# Side-chain replacements in a minibinder against a RelE/ParE family toxin

Target, a Sphingomonas type II toxin-antitoxin system RelE/ParE family toxin (possibly one domain of it): MAEVVWVGAATDQLVAIAAYIRQFNPKAADETAAKLRSLANSLSTLPRRGRPATADTRELTSVRPYIIRYRVSADGELVIILSVRHSRRRAS

Starting minibinder, 78 residues: MSDYSDLSAAEKRRLRRRARKLRRKYARKAKRSGLPLSDSELNGVAAGQLAELVSDSPAGRLAFLSQDFDFPDIVASQ

Predicted structure:
Amino acid sequence: MAEVVWVGAATDQLVAIAAYIRQFNPKAADETAAKLRSLANSLSTLPRRGRPATADTRELTSVRPYIIRYRVSADGELVIILSVRHSRRRAS
Amino acid sequence: MSDYSDLSAAEKRRLRRRARKLRRKYARKAKRSGLPLSDSELNGVAAGQLAELVSDSPAGRLAFLSQDFDFPDIVASQ
């Protein structure tokens, strides 16, 4: 099984997403954060399930409208979560 | 509520040493696995893993990462 590890920037982005949602619905904020973390954790068993994206990265898109971007090692034993972003924001 | 402001100077030094060890661990693992990581990525991984050690709750881990937790010894080390 792959080890799934988050960079601090990705965690900060999850915090920001949850904080934004909490202004409107605190319960939905907790639920969305939990769904995103559970989605990322699924990579431990299926590290290449995300769709290919730019710069040798992959994306998980099933918790709309959020996109988790990650890298997976060649041997499939390490997954690095790079970012969590809203799909309507440009990746530059 | 987070307990991060309650840490003594000695406890903070221990956490920084632990962060250095985590950074070296993941640098070696990433290299062996064929995924070389940048210094910024390694610092981020070390910070994230350290946050998991200091709290069992998502809110506590996020509060820890929201602190201006500088790892100058990580940047200065090899």

The site centred on the target's strand residues E3, V5, R71, L78 and I80 and the neighbouring loops. Binder helix 1 met E3 and L78 through Y26 and K29, and the target's A74–D75 loop through S33. The binder's following loop placed L35 against target R71 and S73, and L37 against I80. In binder helix 2, E41 paired with target R71, G44 made a backbone hydrogen bond with G8, V45 covered V5 and I80, and Q49 touched V5.

All structures and binding effects here were computed, and none was measured.

## Variant 1: Y26F and G48H

Predicted binding was about the same with Y26F and G48H. Binder F26 still lay against target E3 and V5, but without a hydroxyl it lost the hydrogen bond to E3. H48 leaned on target W6 and hydrogen-bonded to T11. The pose shifted, and among other changes, binder K29 lost its salt bridge with E3 while E52 gained one with target R37. Gains and losses may have cancelled. The starting design remained the current lead.

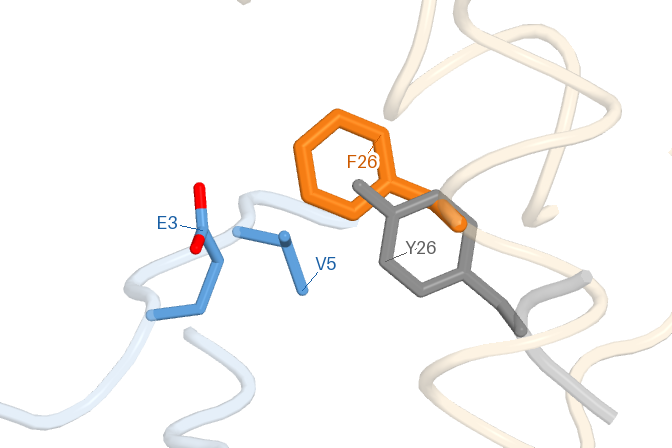
Y26F beside target E3 and V5, with the old side chain gray, the new one orange and target residues blue. Only one of the repeated predictions is pictured each time, with dashes for its possible hydrogen bonds; the text counts only contacts that most of the models share.

## Variant 2: K29N and L35M

K29N with L35M gave much weaker predicted binding, and no reliable complex emerged. Binder K29 had paired with target E3, which a short, neutral asparagine could not do. Methionine kept position 35 hydrophobic but was more flexible than the leucine beside target R71 and S73. Either could have been responsible, and both were dropped.

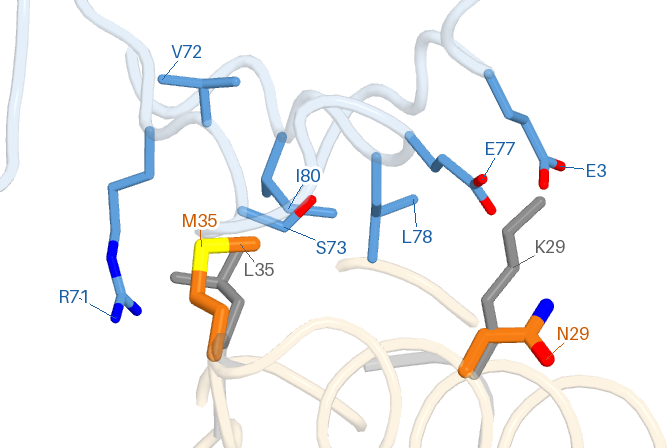
L35M and K29N, with target residues including E3, R71, S73 and L78.

## Variant 3: L35V and E41N

With L35V and E41N, predicted binding was far weaker. The binder could not be placed with confidence, so only the old contacts offered clues. Both positions had met target R71: valine shortened the reach of one, and asparagine removed the charge behind the other's salt bridge. The current lead stood.

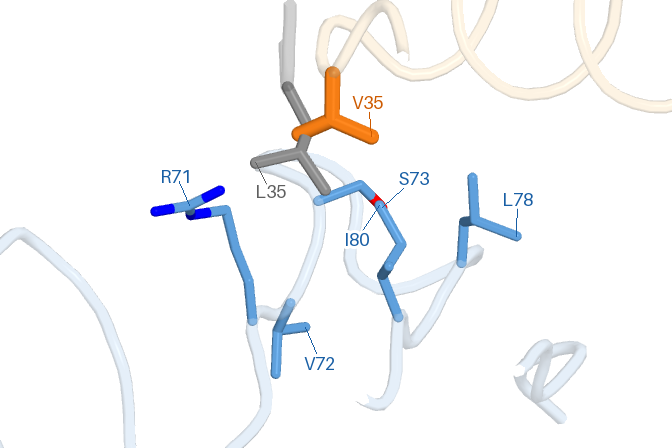
L35V near target R71, S73 and I80.

## Variant 4: S33G and P72E

Predicted binding became stronger with S33G and P72E. Binder G33 gave up the serine's hydrogen bond to target D75 but kept the backbone bonds with A74 and D75. Glycine's conformational freedom may have suited this end of helix 1. Binder Y26, K29 and L65 also gained contact with target L78, E77 and G8, respectively. Position 72, in helix 4, made no lasting contact before or after, although an indirect contribution could not be excluded. This variant became the current lead.

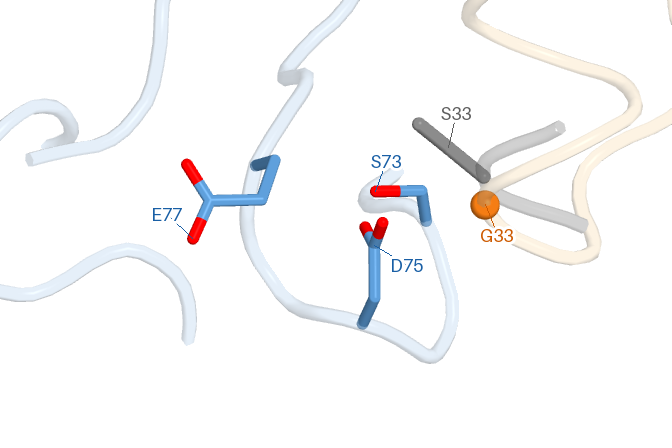
S33G next to target S73, D75 and E77.

## Variant 5: A51R

A51R alone strengthened predicted binding. The alanine in binder helix 2 had made no persistent contact, whereas arginine reached a target helix, lying along T11 and forming a salt bridge with D12. Its length and positive charge probably outweighed the loss of binder L65's contact with target G8. The replacement was carried forward.

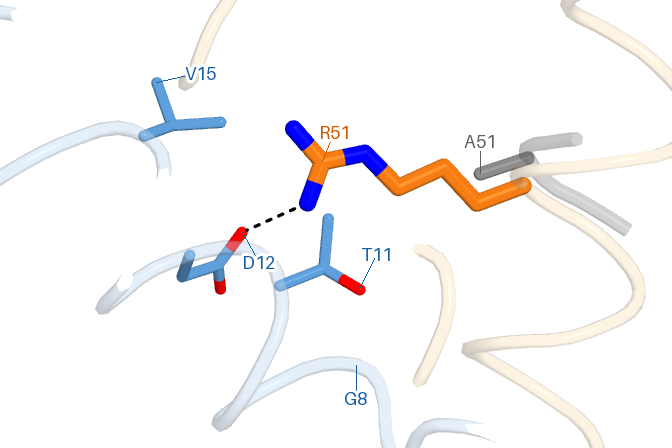
A51R with target G8, T11, D12 and V15.

## Variant 6: L35F, V45A and R51F

Together, L35F, V45A and R51F made predicted binding much weaker, leaving no dependable pose. Phenylalanine added bulk where binder L35 had met target R71 and S73, alanine offered less cover for target I80, and F51 could not form a salt bridge with D12. Their effects could not be separated, and none was kept.

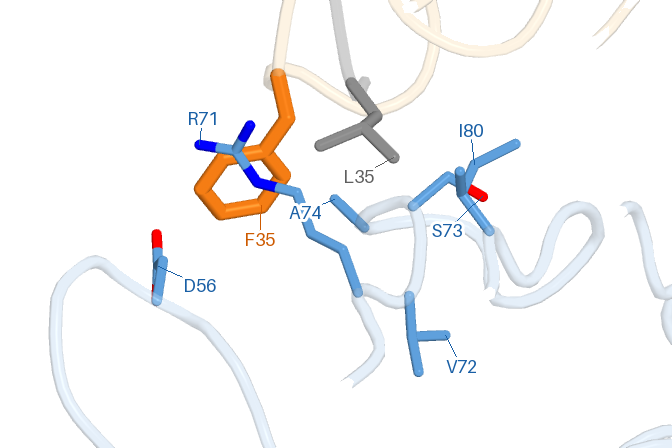
L35F among target residues including R71, S73 and I80.

## Variant 7: K29N and Q49W

Much weaker predicted binding followed K29N and Q49W, with the binding mode unresolved. The binder again lacked the lysine that paired with target E3, and a large indole replaced the glutamine beside target V5. This repeat cast suspicion on K29N without isolating it. The current lead was unchanged.

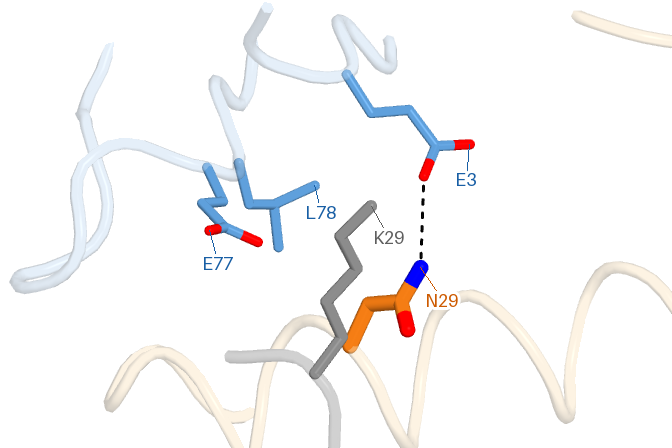
K29N near target E3, E77 and L78.

## Variant 8: P36K, S40D and S57Q

The combination of P36K, S40D and S57Q gave stronger predicted binding. Binder P36 had made no stable contact, but K36 hydrogen-bonded to target R71 through its own backbone. Replacing proline frees an amide NH and relaxes the loop, which may have mattered more than lysine's charge. Positions 40 and 57 had no sustained target contact before or after, and individual contributions remained unknown. All three entered the current lead.

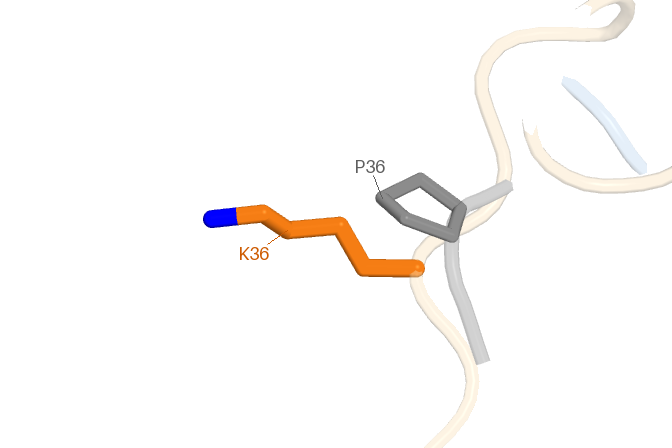
P36K, with no target residue close enough to be drawn.

## Variant 9: Y26V, A30L and E41D

Predicted binding was far weaker with Y26V, A30L and E41D, and no trustworthy pose was found. Valine removed the binder ring that had covered target E3, V5 and L78. Leucine might have crowded L78, which binder A30 had only grazed. Aspartate kept the charge facing target R71 but shortened its reach. The set was discarded.

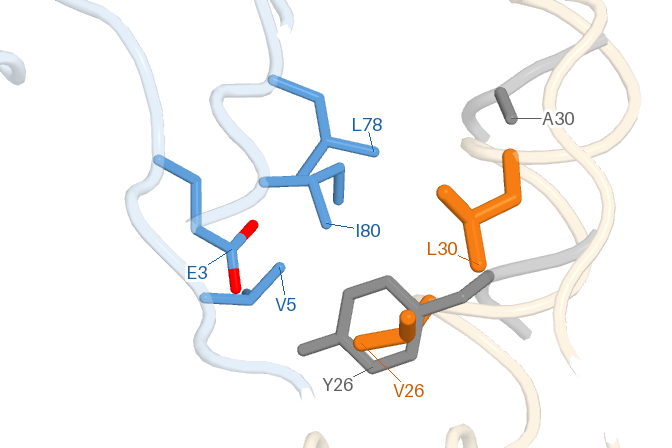
Y26V and A30L with target E3, V5, L78 and I80.

## Variant 10: V45W

V45W by itself weakened predicted binding sharply. Binder V45 had nestled against the hydrophobic target residues V5 and I80, and with tryptophan no confident arrangement remained. The indole was probably too large for that space. The current lead kept valine.

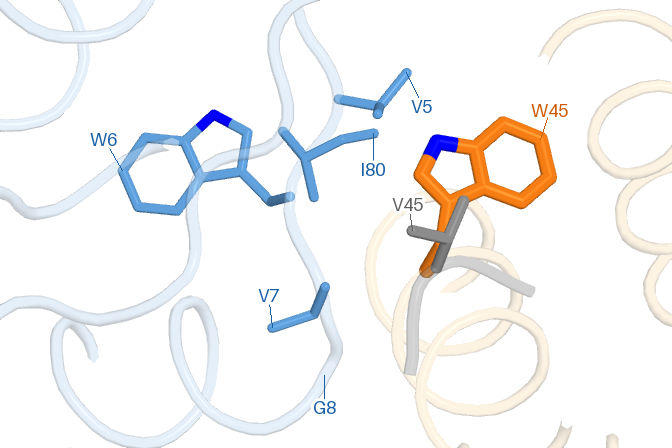
V45W beside target V5, W6, V7, G8 and I80.

## Variant 11: L35Q, E52W and E72L

L35Q, E52W and E72L produced much weaker predicted binding. Polar Q35 still touched target R71 but lost the leucine's contacts with S73 and I80, and binder K36 lost its backbone bond to R71. W52 exchanged a salt bridge with target R37 for contact with T11, L14 and R37 and a hydrogen bond to T11. Position 72 lost only a faint contact with target G8 and A9. The new contacts apparently did not compensate, and the variant was set aside.

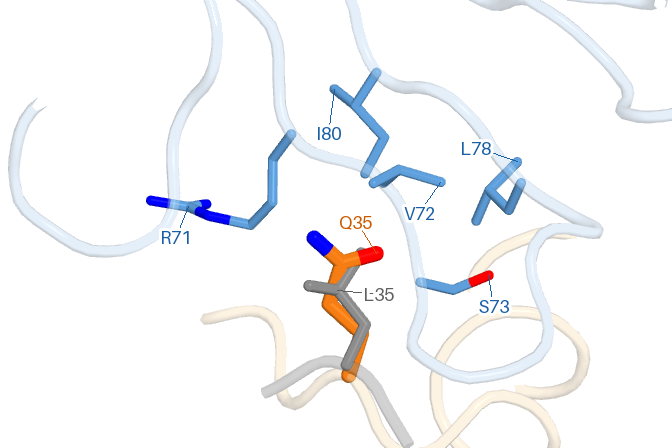
L35Q near target R71, S73 and I80.

## Variant 12: L37K, G44A and Q49R

Predicted binding was also far weaker for L37K, G44A and Q49R. Charged K37 abandoned the leucine's hydrophobic contact with target I80. A44 touched target V7 but lacked the glycine's backbone bond with G8, and R49 only brushed V5 and its neighbours. Binder K36's bond to target R71 disappeared too. The loop and helix 2 both seemed less well seated, and nothing was retained.

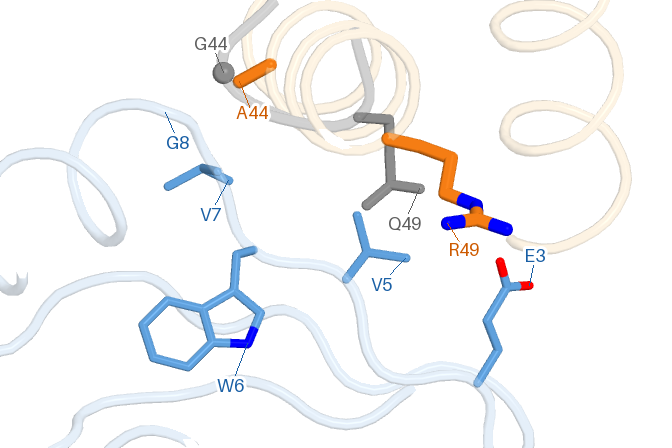
G44A and Q49R along target E3, V5, W6, V7 and G8.

## Variant 13: G48S

G48S gave weaker predicted binding. Binder G48 had sat lightly over target W6, V7 and G8, and serine added a hydrogen bond to the W6 backbone. However, binder R51 lost both its contact with target T11 and its salt bridge with D12. The new bond plausibly came at the expense of a more useful interaction one helical turn away. Glycine stayed.

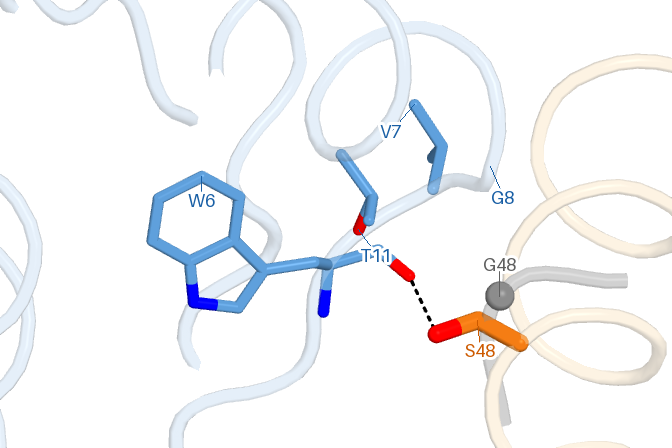
G48S with target W6, V7, G8 and T11.

## Variant 14: L35Y and G48S

Pairing L35Y with G48S left predicted binding much weaker and the pose uncertain. Because G48S alone had cost less, tyrosine likely added to the damage, perhaps by crowding the space binder L35 filled among target R71, S73 and I80. Neither replacement was adopted.

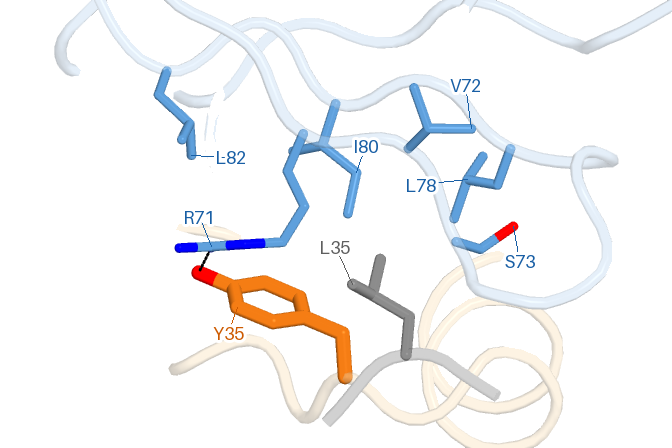
L35Y among target residues including R71, S73, I80 and L82.

## Variant 15: E41Y and G48T

With E41Y and G48T, predicted binding was weaker. Binder Y41 traded the salt bridge with target R71 for contact with V7 and L82. T48 rested on target W6 and, like serine, bonded to its backbone. Meanwhile binder G33 and G44 lost backbone bonds with target D75 and G8, and R51 left T11, suggesting a slightly displaced binder. The current lead was retained.

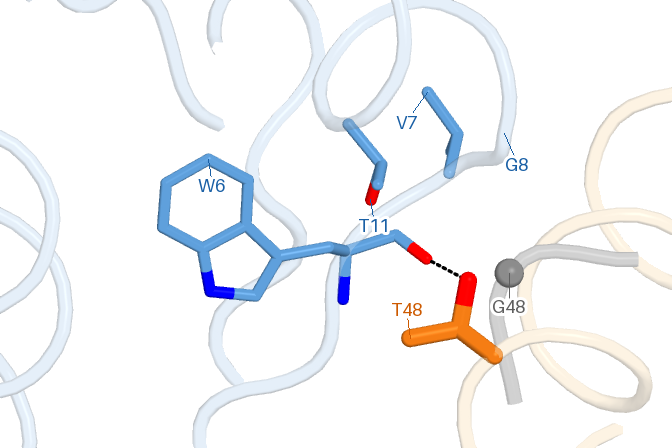
G48T beside target W6, V7, G8 and T11.

## Variant 16: R32E

R32E left predicted binding essentially unchanged. Both side chains, in binder helix 1, made only glancing contact with target D75, probably too little for the charge reversal to matter. The current lead kept arginine.

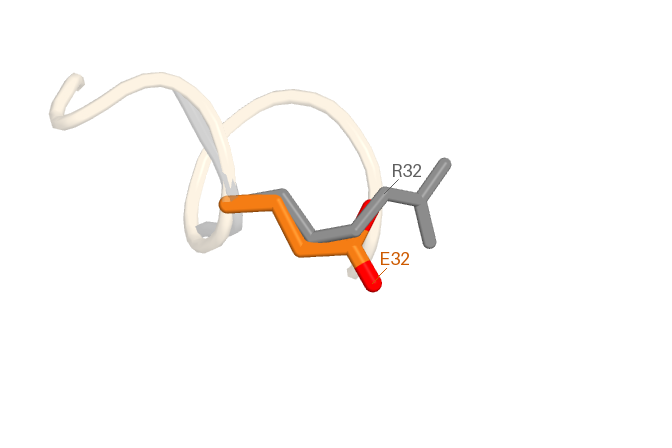
R32E, with no target residue near enough to be shown.

## Final design and the target's preferences

The best design was variant 8, carrying S33G, P36K, S40D, A51R, S57Q and P72E. Its predicted binding was much stronger than the starting design's, and its interface was modelled with confidence.

Final sequence: MSDYSDLSAAEKRRLRRRARKLRRKYARKAKRGGLKLSDDELNGVAAGQLRELVSDQPAGRLAFLSQDFDFEDIVASQ

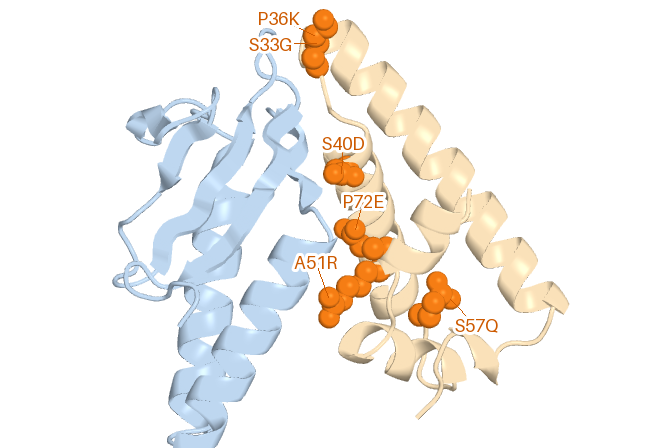
The final complex, with the target pale blue, the binder pale orange and side chains that differ from the start as orange spheres.

The predictions favored moderately sized aliphatic side chains at the centre: binder L35, L37 and V45 around target I80, with V45 and Q49 against V5. Every variant that changed L35 fared much worse, although each carried other replacements. At position 26 they favored an aromatic ring over target E3, V5 and L78.

Around this core, they favored long, complementary charges: binder K29 for target E3, E41 for R71, R51 for D12 and E52 for R37. Only R51 was tested alone. Backbone hydrogen bonds came from binder G33, K36 and G44, supporting glycine at 33 and 44 and a non-proline residue at 36, though these too changed only in combinations.

The predictions argued against a bulky ring at binder position 45, and against serine or perhaps threonine at 48 alongside R51. Histidine at 48 had been tolerated, but with Y26F and before R51 was present. Above all, they disfavored adding contacts at the cost of existing salt bridges and backbone bonds.